The target was the control of competence regulator ComK, YlbF/YmcA, from Pseudobutyrivibrio.

Target sequence: MDKLKLEELYSKMMQLHERAEIVFSQDGVPSMMKNEFKNKVSQYNEMYENCETMKLMTSKQETIDNLLNQQAEILNVRINWELGWVKTVLEHISNK

Starting minibinder: SEKVIKKSKKTLDEKTKIREDMIKELEEKGGDDPLAQFHIDDLKNEIAFDKATFKILVKLANA

Modelled complex:
Amino acid sequence: MDKLKLEELYSKMMQLHERAEIVFSQDGVPSMMKNEFKNKVSQYNEMYENCETMKLMTSKQETIDNLLNQQAEILNVRINWELGWVKTVLEHISNK
Amino acid sequence: SEKVIKKSKKTLDEKTKIREDMIKELEEKGGDDPLAQFHIDDLKNEIAFDKATFKILVKLANA
Repeated sequence: MDKLKLEELYSKMMQLHERAEIVFSQDGVPSMMKNEFKNKVSQYNEMYENCETMKLMTSKQETIDNLLNQQAEILNVRINWELGWVKTVLEHISNK
Repeated sequence: SEKVIKKSKKTLDEKTKIREDMIKELEEKGGDDPLAQFHIDDLKNEIAFDKATFKILVKLANA
């Protein structure tokens, strides 16, 4: 797994957060969930920045490739979880 | 480099405790809320994501 695949996952997460912003802007969403969404975006941004900074701190290409693979695995799991979470909130707002 | 890791670990431990306390509160008070379990699962996943990110930081520092 390499740079291209990780960039695709970064783009997928950005699209998810953009779409989720629409959901969490609705008046029917409890404030706790709005705050939790903001926290998810902030934590993702921290993860992104830390990993990009760490890539600059090491000179070993094999280590960078291994960490990109691990970051991609973590990001893929996070994306799938956040998709399900957003879907659950949408269903809650749409029902009743 | 070691100071960055120590600060990052301290921050991780503090965030984890906050989230674990929120989980306990939801388990005690959230029985009627249909979203309580989703909130609990989300907090557990955020703890796991932060720990995984810290492991990546440690691996970079040891490289």

All structures and binding outcomes were computed rather than measured.

The first design made the replacement V4L in the binder's first helix, where Val4 had no steady contact with the target. Once it was made, the predicted interaction was strengthened. Leu4 lay against target Asn50, Thr53 and Met54, suggesting that the longer side chain reached a surface that valine could not. This design became the parent.

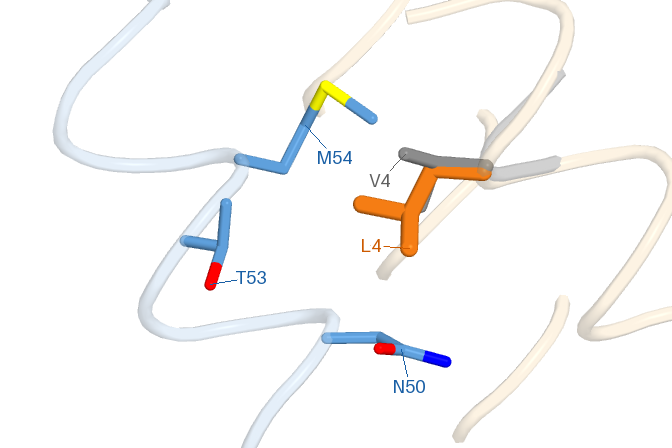
V4L beside target Asn50, Thr53 and Met54, with the old binder laid onto the new pose, the old side chain gray, the new one orange and target residues blue. These views use one predicted model apiece and draw its polar contacts as dashes; the text follows the consensus of the predictions, so the two can differ.

The next design combined N45Q and L60M in the second helix. Asn45 had rested on target Trp81, while Leu60 had touched target Cys51, Met54, Ile64 and Leu67 and made a backbone hydrogen bond to Thr58. The pair pushed predicted binding sharply upward and was carried forward. Gln45 stayed on Trp81, and Met60 settled among Met54, Ile64, Leu67 and Leu68. Flexible methionine may have suited this hydrophobic patch, although neither replacement was tested alone.

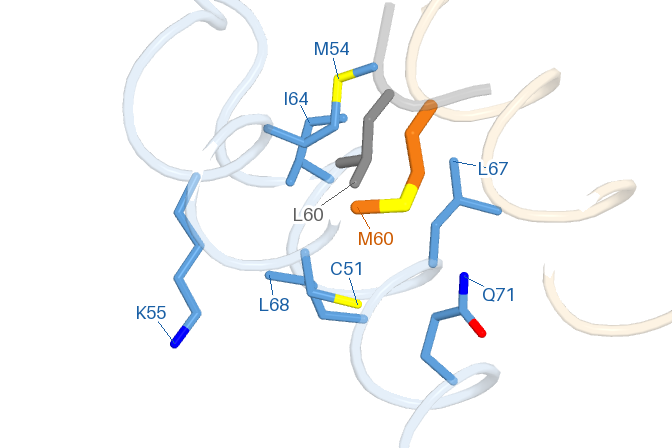
L60M among target residues including Met54, Ile64, Leu67 and Leu68.

H39M and A52L came together. His39 had touched target Met32 and Glu36, and Ala52 had grazed target Ile74. When the binder took on both, its modelled engagement was essentially preserved, and the parent stood. Met39 met target Met32 and Met33, while Leu52 still only grazed Ile74, so its extra bulk apparently found little use.

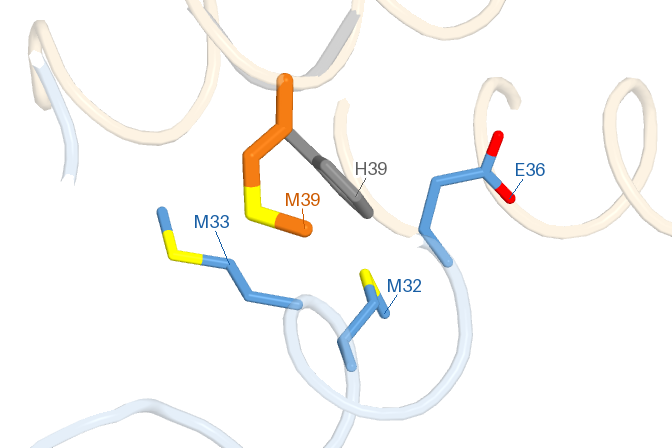
H39M beside target Met32, Met33 and Glu36.

Q37K altered a second-helix glutamine with no steady partner on the target. The mutant was expected to bind much as the parent did and was not kept. Lys37 found no partner either, which probably explained the indifference, although the salt bridge from binder Lys15 to target Glu46 disappeared.

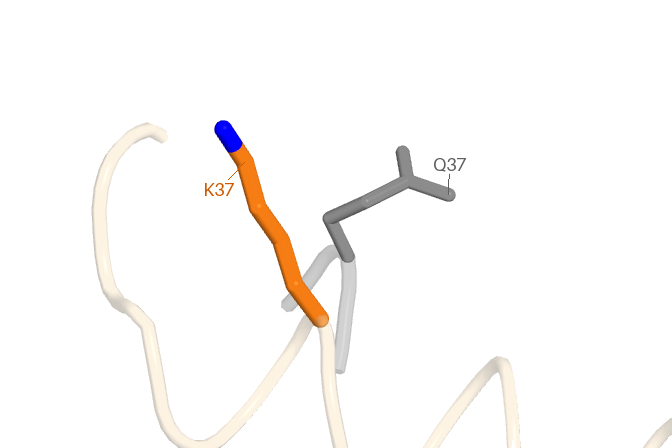
Q37K, with no target residue near enough to draw.

D42F replaced a second-helix aspartate that had formed a salt bridge with target Lys40, hydrogen-bonded to Trp81 and rested on Trp85, close to the like charge of Glu36. As a result, predicted affinity was lost, and Asp42 stayed. Phe42 lay against Lys40 and Trp85 but offered neither the charge nor the hydrogen bond. Those polar interactions seemed to outweigh any repulsion from Glu36.

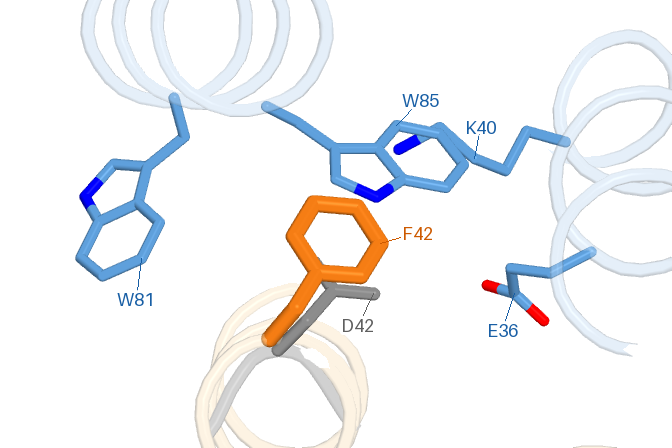
D42F with target Glu36, Lys40, Trp81 and Trp85.

D41S changed the neighbouring aspartate, which had only brushed target Trp81. Against the target, it made for an essentially unchanged binder in the prediction, and the parent was retained. Ser41 brushed the same ring, suggesting that charge mattered little at this peripheral position.

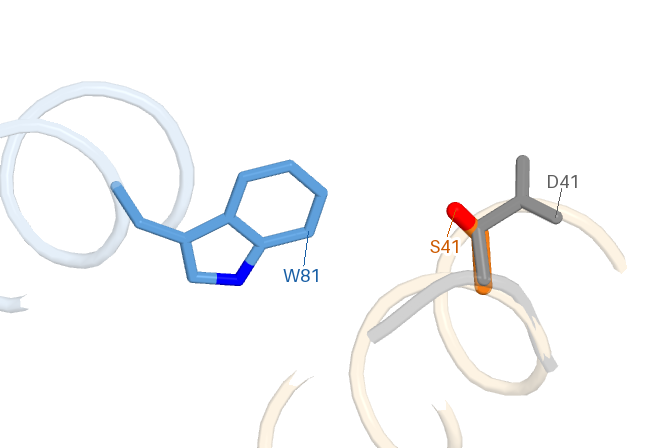
D41S beside target Trp81.

A52L was then made alone, at the alanine bordering target Ile74. With it in place, the computed interaction remained about that of the parent, which was kept. Leu52 again scarcely reached Ile74, and a new hydrogen bond from binder Ser8 to target Glu46 brought no evident benefit.

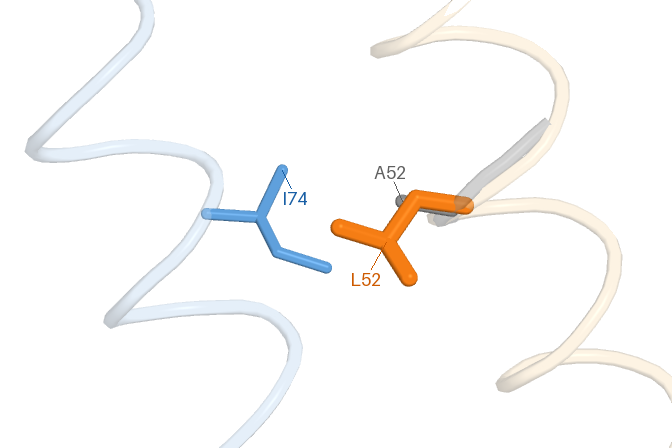
A52L beside target Ile74.

Another design paired F38I with Q45I in the second helix. Phe38 had lain against target Met33, Trp85, Thr88 and Val89, and Gln45 against Trp81. Together they drove predicted binding steeply downward and were discarded. Ile38 touched target Thr88 and His92, and Ile45 touched Arg78 and Trp81. Losing the broad aromatic ring may have loosened the hydrophobic packing, and β-branched isoleucine is a less favourable helix residue, but the two effects could not be separated.

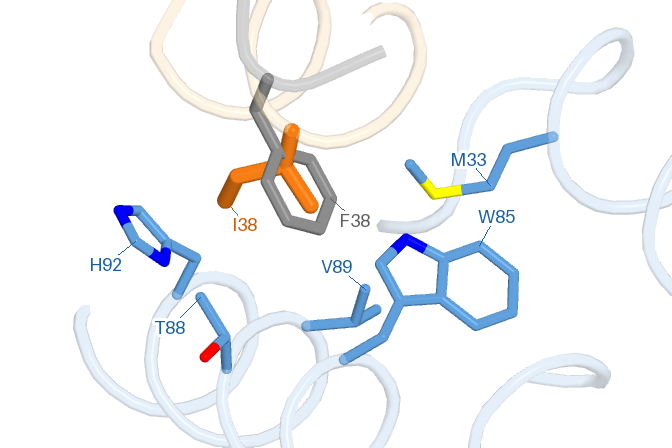
F38I with target Met33, Trp85, Thr88, Val89 and His92.

H39M returned alongside E2K. Glu2, in the first helix, had no steady target contact, while His39 had touched target Met32 and Glu36. When the binder took on this pair, its predicted engagement was enhanced, and the design became the parent. Met39 again lay on target Met32 and Met33, and binder Ser8 and Thr11 gained hydrogen bonds to target Glu46. Lys2 had no steady partner, and H39M had brought no gain when paired with A52L, so the contacts did not establish which replacement was responsible.

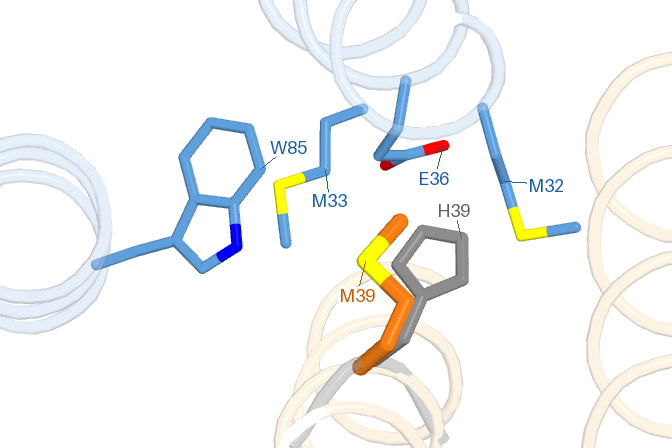
H39M with target Met32, Met33, Glu36 and Trp85.

M60Y replaced the methionine lodged among target Met54, Ile64, Leu67 and Leu68. The mutant was predicted to bind far less avidly than the parent and was dropped. Tyr60 kept Met54 and Leu67 but lost Ile64 and Leu68. A rigid ring with a polar tip probably fitted poorly where the aliphatic leucine and methionine had both been accommodated.

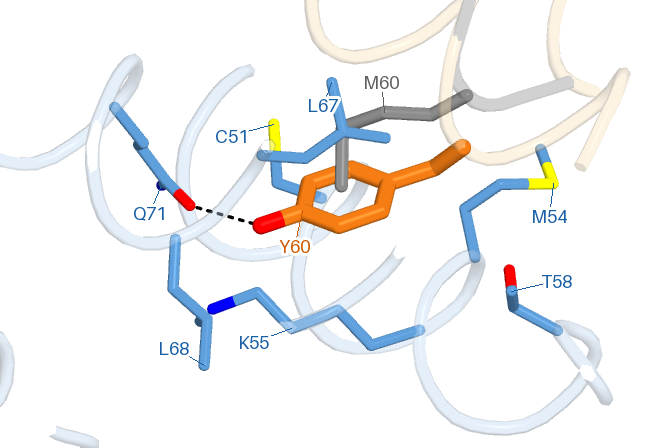
M60Y among target residues including Met54, Leu67 and Leu68.

I56V shortened a second-helix side chain that had touched target Leu67, Gln70, Gln71 and Ile74. Computed affinity was neither appreciably gained nor lost as a result, and Ile56 stayed. Val56 gave up Ile74 but held the rest, which apparently sufficed.

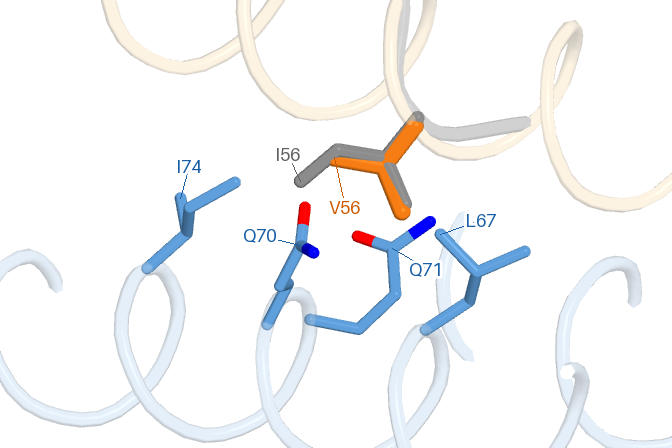
I56V with target Leu67, Gln70, Gln71 and Ile74.

R19H was combined with A52G. Arg19, in the first helix, had formed a salt bridge with target Glu36 and a hydrogen bond to Gln43, while Ala52 had skimmed Ile74. The pair made for a much worse predicted binder and was set aside. His19 scarcely reached Glu36, and Gly52 remained at the edge of Ile74. The loss of arginine's polar contacts was a likely cause, though glycine may also have destabilized the second helix.

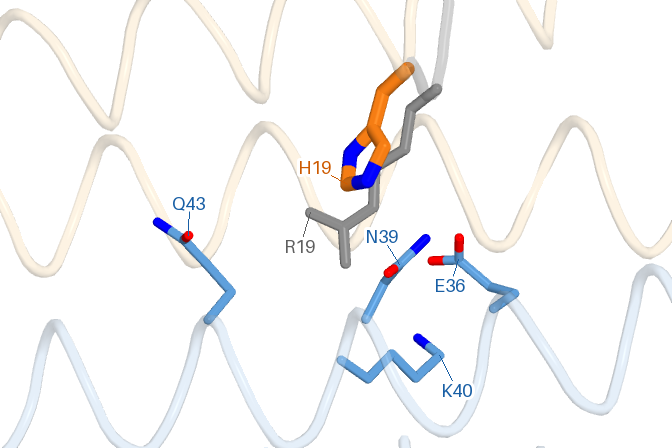
R19H with target Glu36, Asn39, Lys40 and Gln43.

D42V and D50L replaced two second-helix aspartates. Asp42 had paired with target Lys40 and hydrogen-bonded to Trp81 and Trp85, while Asp50 had rested on Gln43. Once both were made, the modelled interaction was severely undermined, and the parent stood. The binder adopted a different pose, with Val42 on target Phe37 and Lys40, and Leu50 on Tyr44, Ile74 and Leu75 with a backbone hydrogen bond to Gln71. The original polar contacts may have helped hold the helix in register.

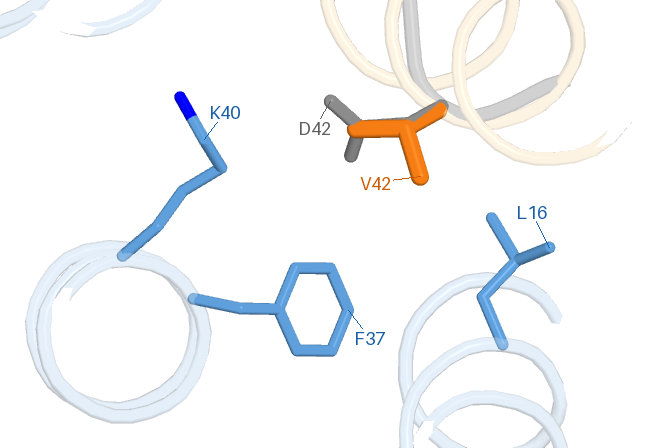
D42V with target Leu16, Phe37 and Lys40, the old binder laid onto the new pose.

R19Y changed only the arginine that had linked target Glu36 and Gln43. It pushed predicted binding far downward and was not kept. Tyr19 leaned on target Asn39 instead. As with histidine, the ring seemed unable to stand in for a long, positively charged side chain.

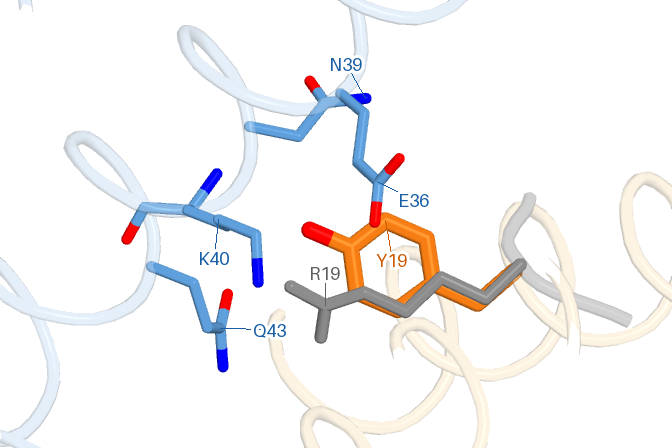
R19Y with target Glu36, Asn39, Lys40 and Gln43.

D42K and D50S revisited Asp42, the partner of target Lys40, Trp81 and Trp85, and Asp50, which had touched target Gln43. When the binder took them on, its computed engagement was greatly impaired, and both aspartates stayed. Lys42 remained on Trp85 and formed a salt bridge with target Glu82, while Ser50 only brushed Gln43. The new bridge apparently could not make up for the lost Lys40 pairing and tryptophan hydrogen bonds, though D50S may have shared the cost.

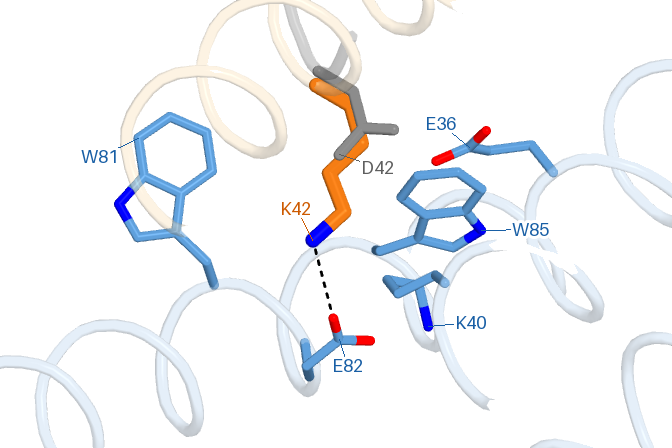
D42K with target Glu36, Lys40, Trp81, Glu82 and Trp85.

S1G trimmed the binder's N-terminal serine, which had lightly touched target Met54 and Met57. The mutant was expected to bind about as well as the parent and was not adopted. Gly1 made no steady contact, suggesting that the serine had contributed little.

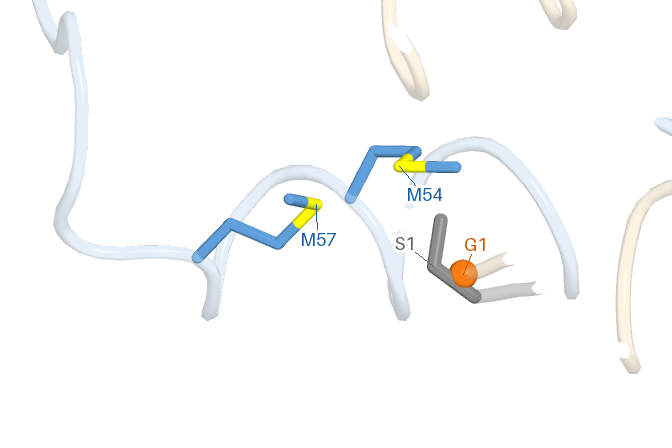
S1G beside target Met54 and Met57.

The best design overall carried E2K, V4L, H39M, N45Q and L60M. It was predicted to bind far better than the starting minibinder, with a confidently modelled interface.

Final sequence: SKKLIKKSKKTLDEKTKIREDMIKELEEKGGDDPLAQFMIDDLKQEIAFDKATFKILVKMANA

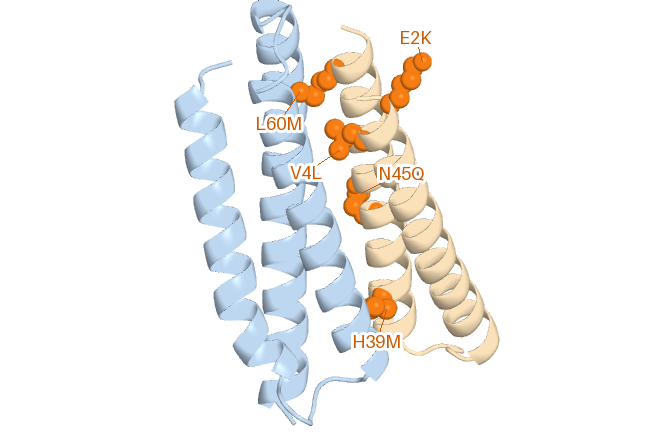
The final complex, with the target pale blue, the binder pale orange and side chains that differ from the start as orange spheres.

The predictions favored a binder with a polar centre flanked by hydrophobic packing. At the centre, they favored a long cation at binder position 19 for target Glu36 and Gln43, and a small carboxylate at position 42 for target Lys40, Trp81 and Trp85. Binder Glu46, never varied, added salt bridges to target Lys40 and Arg78. On one flank, they favored leucine at position 4, reaching target Asn50 and Thr53, and a flexible nonpolar chain at position 60, among target Met54, Ile64, Leu67 and Leu68. On the other, the best design placed Phe38 on target Trp85 and Thr88 and Met39 on target Met32 and Met33, although these choices, like Gln45, rested on paired replacements.

Binder positions 1, 37, 41 and 56 tolerated the replacements tried, and position 52 accepted leucine without gain. The predictions disfavored rings at positions 19 and 60, every design that gave up Asp42, and isoleucine at positions 38 and 45 together.